# A nanobody against the carrier domain of linear gramicidin synthase subunit C

The surface this nanobody covers is made of short helical stretches and two loops, where exposed phenylalanine and leucine side chains lie alongside a histidine, a serine and a pair of arginines. It belongs to a carrier domain of linear gramicidin synthase subunit C from Brevibacillus parabrevis.

Target sequence: APRTPTEEMVANIWAQLLSVEKIGVHDDFFERGGHSLLATQAISRLRQAFGVELPLRMLFDHPTTAAISTQIASLL

Starting nanobody: ELQLVESGGGLVQAGGSLTVSCAASGDISDVLFLGWSRQAPGKERELVAEINIYGIANYADTVKGRFTISRDNAKNTLYLQMNSLKPEDTAMYYCAALDEVGLVLSTHWGQGTQVTVSG

Folding the sequences together gives this model.
Amino acid sequence: APRTPTEEMVANIWAQLLSVEKIGVHDDFFERGGHSLLATQAISRLRQAFGVELPLRMLFDHPTTAAISTQIASLL
Amino acid sequence: ELQLVESGGGLVQAGGSLTVSCAASGDISDVLFLGWSRQAPGKERELVAEINIYGIANYADTVKGRFTISRDNAKNTLYLQMNSLKPEDTAMYYCAALDEVGLVLSTHWGQGTQVTVSG
């Protein structure tokens, strides 16, 4: 389960894009079916939601909601 | 700029196999997504297969179990192994790369290689 508001927000975005009801904070976006179009949409939504300049490569380096949330927090 | 050149297309009998290749002009080891799309006459281009930087592949439902995508970063080459070919697989096959420089995403396309399945 999400442990922070940032993790909750990211998990909701992942769930919407991957068309599932819930996503675990350690679930890997790419292993759960995150192909190129969804990955591009994910980054766009994260940039909009948090106002950060997050490159798509960062999602590959930190592909879970927990990992990317830590990176987002560091940019705020 | 990254240039992509497809090869290996040709005429093959239904039920046969064919490998198409995509040679890149530069290093592909950091390219986030590589893929194959196809376009038959009178139809829209459709994604056939893609493989990400980790080697995780995704396939269109119409080719699952028959096609295998792979990337050889040492040779800067992307492959599509096509087995159990059907006449419906007849199309121009295009190689594509989704690359990111800074915060800018760009897609690079090859010119295509024709695959014709008779049968």

Every structure and outcome here is a computer prediction, with no lab measurement behind it. Residues are numbered sequentially along each chain, without an antibody numbering scheme.

In the starting design, Leu32 and Phe33 of CDR1 both touch target Phe60, as do Asn52, Ile53 and Tyr54 of CDR2. Binder Glu50 hydrogen-bonds to target Ser36, while Glu100 in CDR3 engages target Arg47 and the backbone of Leu56 and Arg57. All mutations are in the binder. Each variant is built on the running best, initially the starting design, and compared with it.

## Polar contacts at target Ser36 and Arg47

With Glu50Lys + Asn52Phe + Asn58Leu, all in CDR2, predicted affinity is far lower. In the running best, Glu50 hydrogen-bonds to both the side chain and backbone of target Ser36, Asn52 rests against target Phe60, and Asn58 grazes target Gly33 and His35. The variant cannot be placed reliably on the target, so its contacts are unknown. Lysine cannot accept hydrogen bonds as glutamate does, which is a plausible cost, but any of the mutations could contribute.

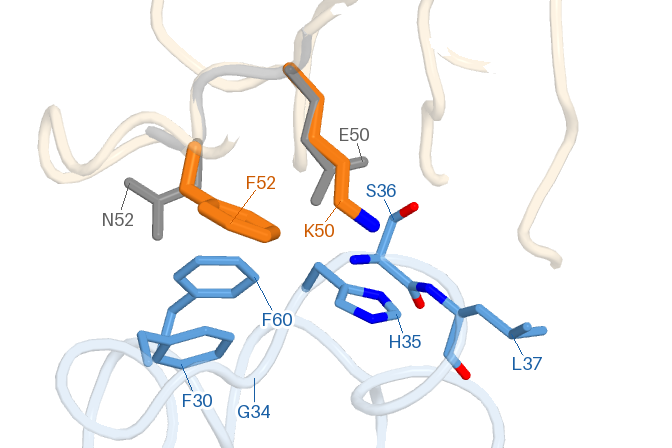
Asn52Phe and Glu50Lys are overlaid on the earlier pose near target Phe30, His35, Ser36 and Phe60, with old side chains gray, new ones orange and target residues blue. Throughout, dashed lines are the polar contacts of just the one model drawn; a bond that most other predictions lack is treated as absent in the text.

Thr107Arg, in CDR3, leaves predicted affinity about the same. The threonine has no lasting contact with the target, whereas the longer arginine reaches target Ser36 and forms a hydrogen bond. The cost of ordering a flexible side chain may offset that bond. The starting design remains the running best.

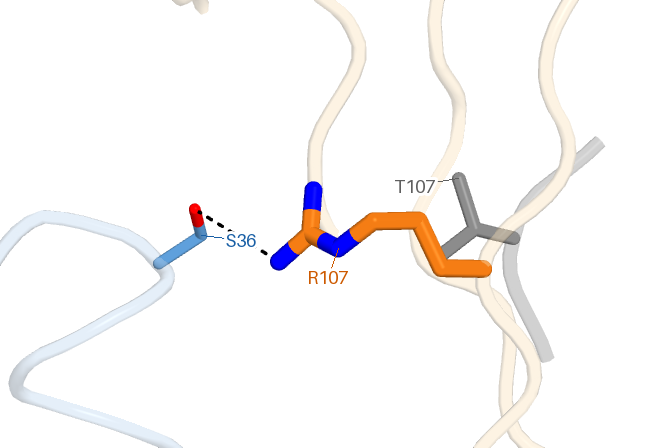
Thr107Arg is shown with target Ser36.

Leu32Asn + Asn58Asp + Glu100Arg is computed to be strongly unfavorable. Beforehand, Leu32 lies against target Leu56, Arg57 and Phe60, and Glu100 forms a salt bridge with target Arg47 in addition to its hydrogen bonds to the target backbone. Asn58 is only at the fringe of the interface. No dependable binding arrangement emerges for the variant. Facing a target arginine with another positive charge and making a hydrophobic contact polar both look costly, although their effects cannot be separated.

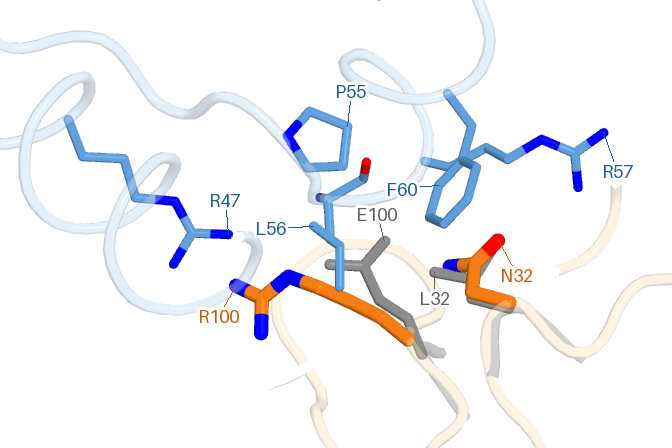
Glu100Arg and Leu32Asn are superimposed on the earlier pose beside target Arg47, Leu56, Arg57 and Phe60.

## The Phe60 patch and neighboring CDR3 positions

Asn52Met + Ile53Met + Leu105Met underperforms in silico. Each methionine keeps its predecessor's contact and adds another: Met52 reaches target Phe30, Met53 reaches target Arg57, and Met105 in CDR3 touches target Thr40 as well as Leu56. Binder Tyr54 also moves its hydrogen bond from the backbone of target Phe60 to Asp61. The wider contact does not pay here, perhaps because long, flexible side chains fit less precisely.

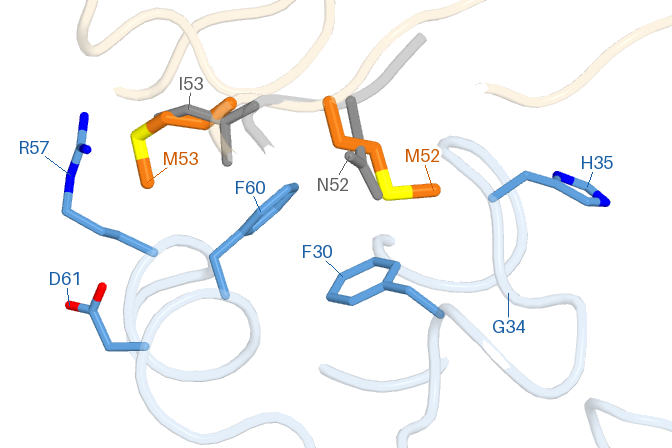
Asn52Met and Ile53Met appear with target Phe30, Arg57, Phe60 and Asp61.

With Tyr54Ser in CDR2, predicted affinity rises, and this variant becomes the running best. The tyrosine leans on target Phe60 and hydrogen-bonds to its backbone, while the serine only brushes that residue. Elsewhere, binder Ile56 gains contact with target Glu31, and binder Leu105 with target Thr40. One reading is that removing the bulky ring lets the rest of the binding surface settle closer.

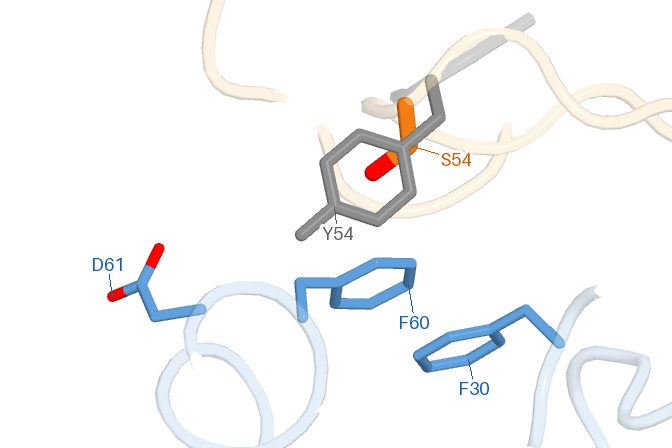
Tyr54Ser is shown near target Phe30, Phe60 and Asp61.

Val104Thr, in CDR3, is predicted to be harmless but brings no gain, and the running best stays as it is. Neither side chain holds a contact with the target, which probably explains why a polar group of similar size is tolerated.

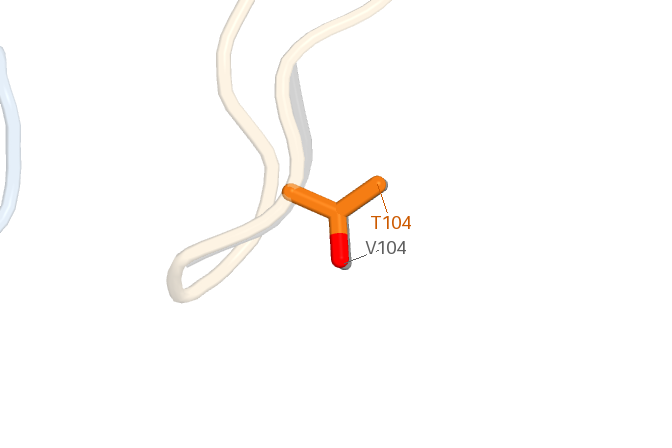
Val104Thr is shown with no target residue near enough to draw.

Phe33Thr, in CDR1, makes predicted affinity fall sharply. The phenylalanine spans target Phe30, His35, Ser36, Ala39 and Phe60, and the threonine keeps only Ser36. The ring appears to fill the space between the Phe60 patch and the Ser36 region, a job that a small polar side chain cannot do.

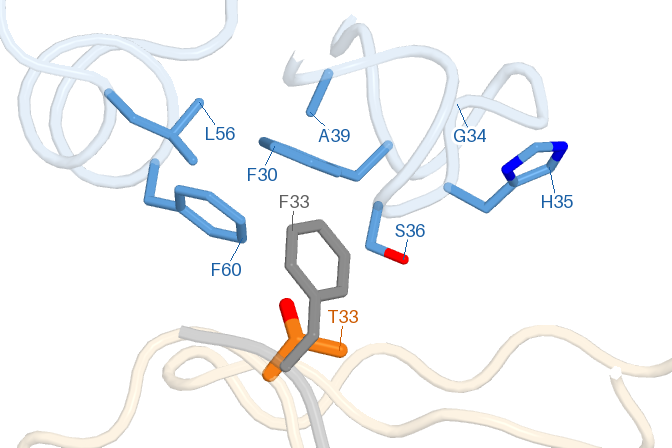
Phe33Thr is shown among target Phe30, His35, Ser36, Ala39 and Phe60.

Ile53Asp, in CDR2, is predicted to be very harmful. Like the isoleucine, the aspartate touches target Phe60, and it adds a salt bridge with target Arg57. That pairing probably fails to repay the cost of stripping water from a carboxylate and setting it against an aromatic ring in place of a hydrocarbon.

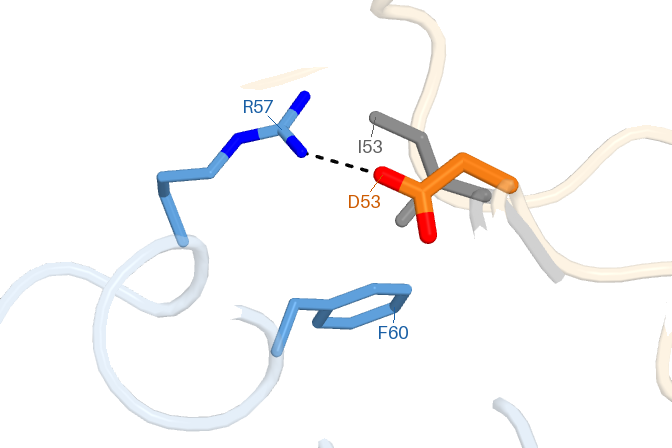
Ile53Asp appears beside target Arg57 and Phe60.

## The His35 loop and the CDR3 side

Asn58Tyr, in CDR2, is computed to be favorable and joins Tyr54Ser in the running best. Asn58 is already in contact with target His35 at this stage. The tyrosine keeps that partner, and binder framework residue Leu47 now meets it too. An aromatic ring likely offers the histidine a broader surface than a small amide does.

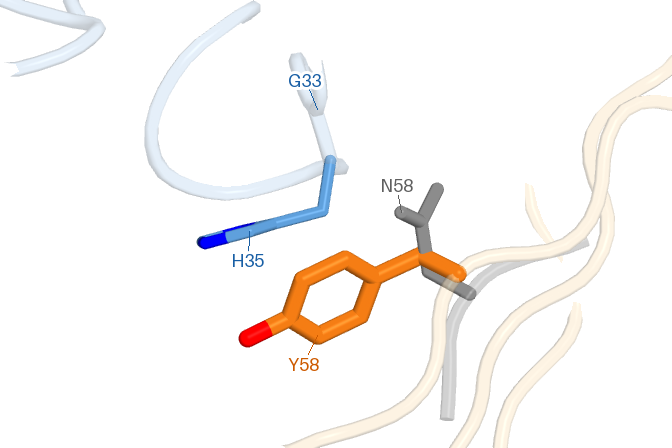
Asn58Tyr is shown with target Gly33 and His35.

The CDR3 combination Asp99Gln + Val104Thr + Thr107Arg outperforms the running best in silico, and all three mutations are carried forward. Positions 99 and 104 have no persistent target contact before or after, while Arg107 again adds a hydrogen bond to target Ser36. Target Arg57 gains a salt bridge with binder Glu100 and a hydrogen bond with the backbone of binder Gly102, suggesting that the loop has adjusted. Val104Thr and Thr107Arg are each neutral alone on earlier backgrounds, but Asp99Gln is not tested by itself, so the gain belongs to the combination.

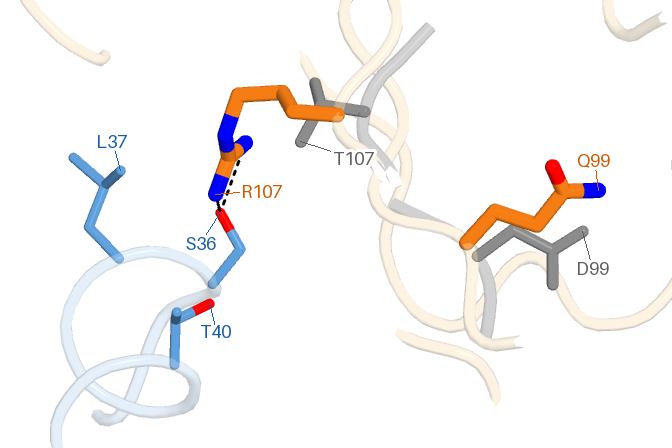
Thr107Arg and Asp99Gln appear with target Ser36, Leu37 and Thr40.

Tyr58Phe makes no appreciable difference to predicted affinity, so Tyr58 stays. The phenylalanine still lies against target His35 and also touches Gly33. This suggests that the ring is the useful part of the tyrosine and that its hydroxyl is dispensable.

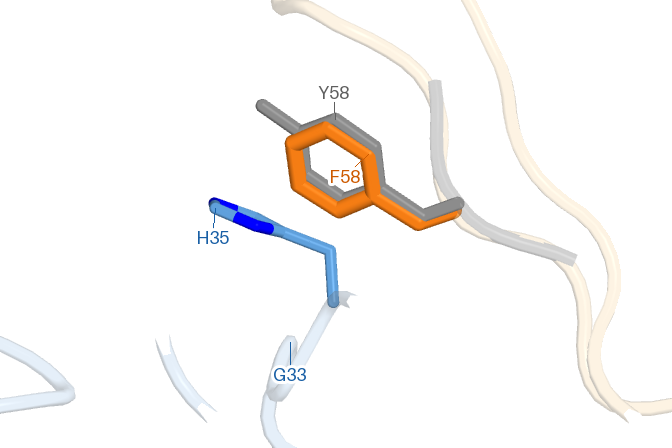
Tyr58Phe is shown beside target Gly33 and His35.

## Packing around target Phe30, Leu56 and Phe60

For Asn52His, in CDR2, predicted affinity is much lower. The asparagine touches target Phe60, and the histidine touches both Phe60 and Phe30. Despite the added contact, a rigid ring may be too large for the space beside these phenylalanines, or may fail to replace the amide's support of the loop.

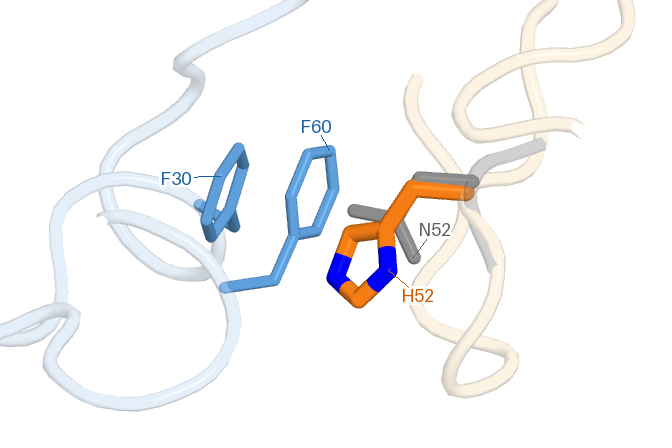
Asn52His is shown with target Phe30 and Phe60.

Leu105Ile, in CDR3, is computed to be neutral and is not kept. The leucine contacts target Thr40 and Leu56, whereas the isoleucine retains only Leu56. Either branched hydrophobic side chain seems adequate, and the Thr40 contact appears to matter little by itself.

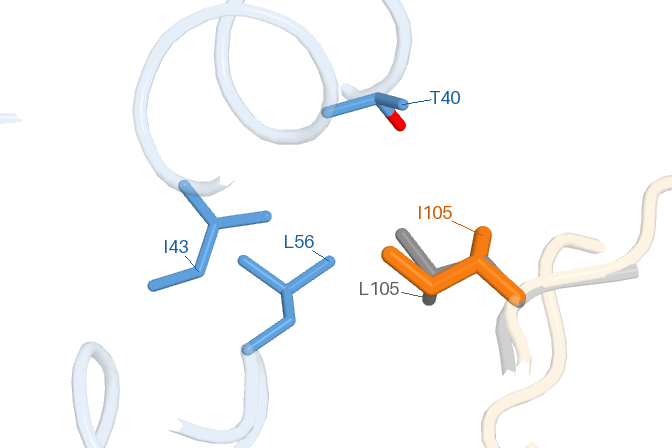
Leu105Ile appears near target Thr40, Ile43 and Leu56.

Asn52Trp underperforms in silico by a wide margin. As with histidine, the new ring adds target Phe30 to the existing Phe60 contact. In CDR3, binder Leu98 loses touch with target Ser36, and Glu100 loses its salt bridge to target Arg47. These distant changes would fit a bulky indole nudging the nanobody out of position.

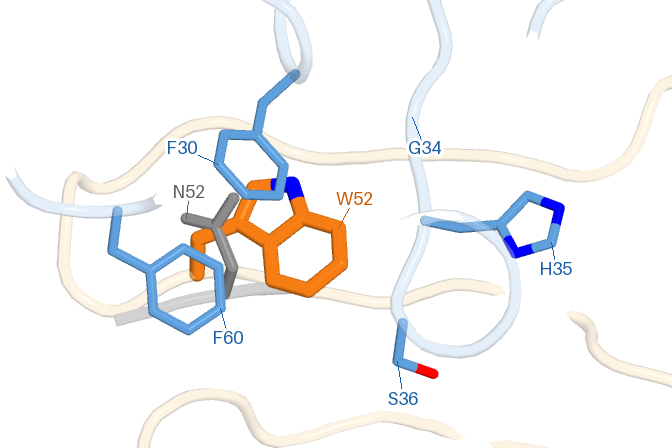
Asn52Trp is shown among target Phe30, His35, Ser36 and Phe60.

Ile53Leu is predicted to be harmless, with no advantage that would displace the running best. Leucine rests on target Phe60 as isoleucine does. Taken with the aspartate result, this suggests that position 53 needs hydrophobic character more than a particular branching pattern.

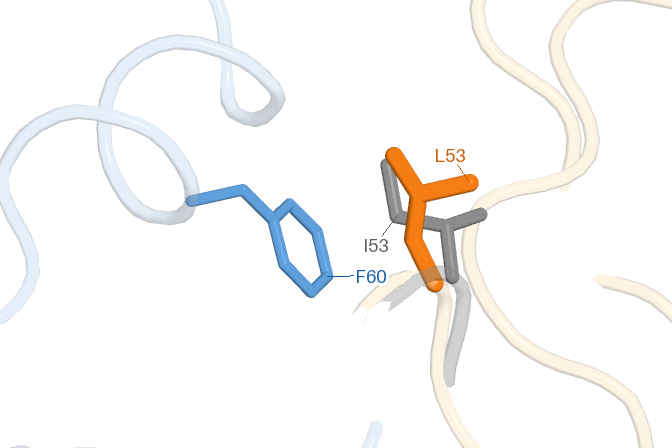
Ile53Leu is shown against target Phe60.

## Across the site, from His35 to Arg57

With Tyr58Ser, predicted affinity falls steeply. The tyrosine's packing against target His35 shrinks to a glancing touch. Binder Ile56 also parts from target Glu31, binder Leu98 parts from target Ser36, and Glu100 loses its salt bridge to target Arg47. The ring at position 58 therefore seems to help seat the wider interface.

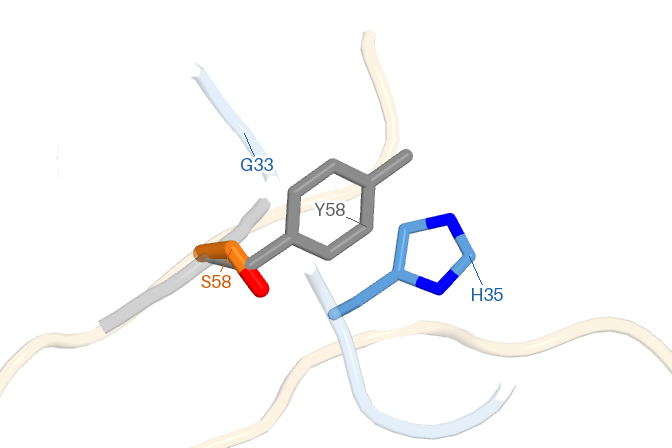
Tyr58Ser appears with target Gly33 and His35.

Val101Phe, in CDR3, leaves predicted affinity essentially level and is not adopted. The valine skims target Arg57, and the phenylalanine finds no stable partner. The salt bridge between binder Glu100 and target Arg47 disappears here too, so its loss alone is unlikely to explain the results for Asn52Trp and Tyr58Ser.

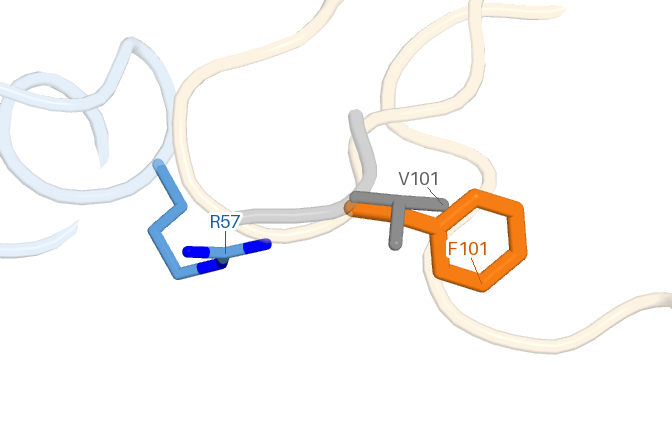
Val101Phe is shown near target Arg57.

Asn52Met, this time alone, is computed to be unfavorable. The methionine keeps the contact with target Phe60 and adds Phe30, while binder Phe33 picks up target Leu56. These gains do not explain the decline. The penalty is smaller than for histidine or tryptophan, as might be expected if a flexible chain copes better than a ring with a tight space.

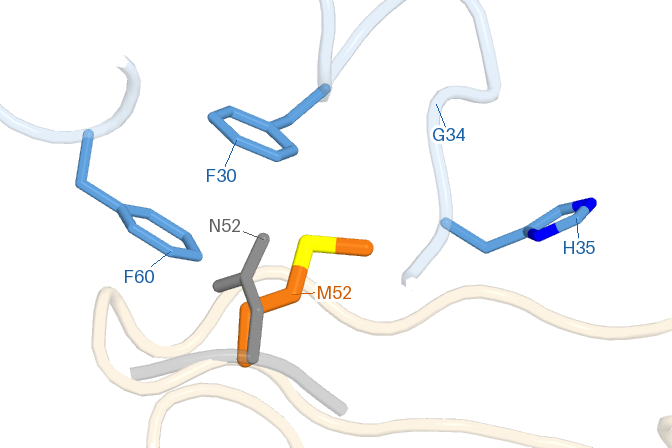
Asn52Met is shown with target Phe30, Gly34, His35 and Phe60.

Asp30Trp + Phe33Trp + Glu50Tyr is predicted to be severely harmful. In the running best, binder Asp30 in CDR1 has no regular target partner, Phe33 sits amid the target's aromatic residues, and Glu50 hydrogen-bonds to target Ser36. The modelled complex is too uncertain to yield new contacts. Crowding at position 33 and loss of the carboxylate at position 50 are both plausible causes, but neither is isolated.

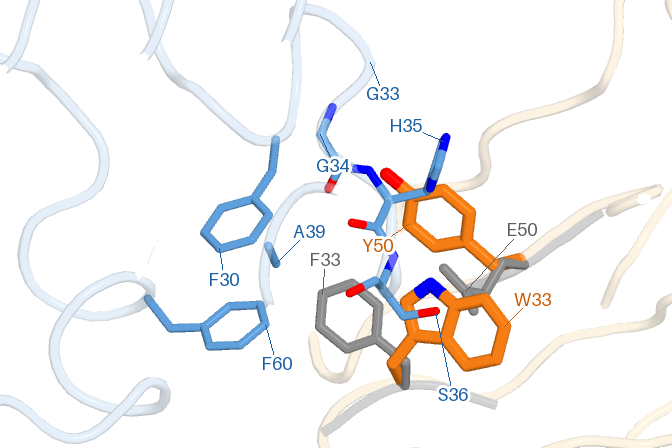
Phe33Trp and Glu50Tyr are overlaid on the earlier pose with target Phe30, His35, Ser36, Ala39 and Phe60.

## The whole interface

The best design overall carries Tyr54Ser + Asn58Tyr + Asp99Gln + Val104Thr + Thr107Arg. Its predicted affinity is far higher than that of the starting design, and its interface is modelled with confidence.

Final nanobody: ELQLVESGGGLVQAGGSLTVSCAASGDISDVLFLGWSRQAPGKERELVAEINISGIAYYADTVKGRFTISRDNAKNTLYLQMNSLKPEDTAMYYCAALQEVGLTLSRHWGQGTQVTVSG

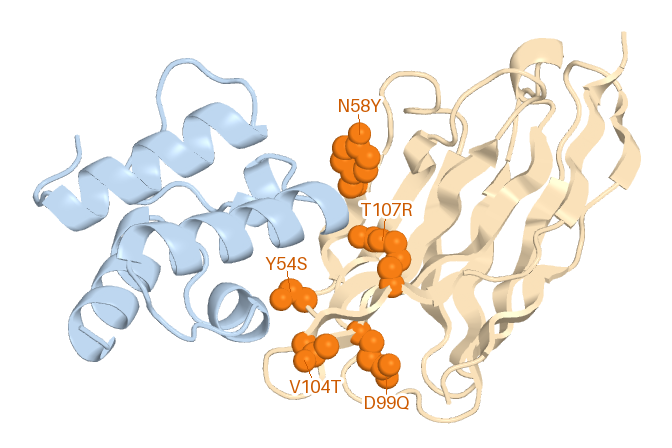
The final complex is shown with the target pale blue, the binder pale orange and the side chains that differ from the start as orange spheres.

The predictions favor a binder that covers the target's exposed rings with well-fitted hydrophobic side chains. That means phenylalanine at binder position 33, tyrosine or phenylalanine at 58 against target His35, and isoleucine or leucine at 53 against target Phe60. Binder Leu32 and a leucine or isoleucine at 105 extend this cover to target Leu56. Beside target Phe60, compact residues are preferred at two binder positions: asparagine at 52 and serine at 54.

The favored designs also keep Glu50 facing target Ser36, and Glu100 facing target Arg47, Arg57 and the nearby backbone. These glutamates, like Leu32, are only mutated in combinations, so their individual importance is inferred. Gln99, Thr104 and Arg107 are favored as a set, and position 101 appears tolerant.

The predictions argue against larger side chains at 52, a negative charge at 53, and small polar replacements for the rings at 33 and 58. On this surface, an added contact is no guarantee of higher predicted affinity, and a side chain's size and polarity seem to matter more than how much of the target it reaches.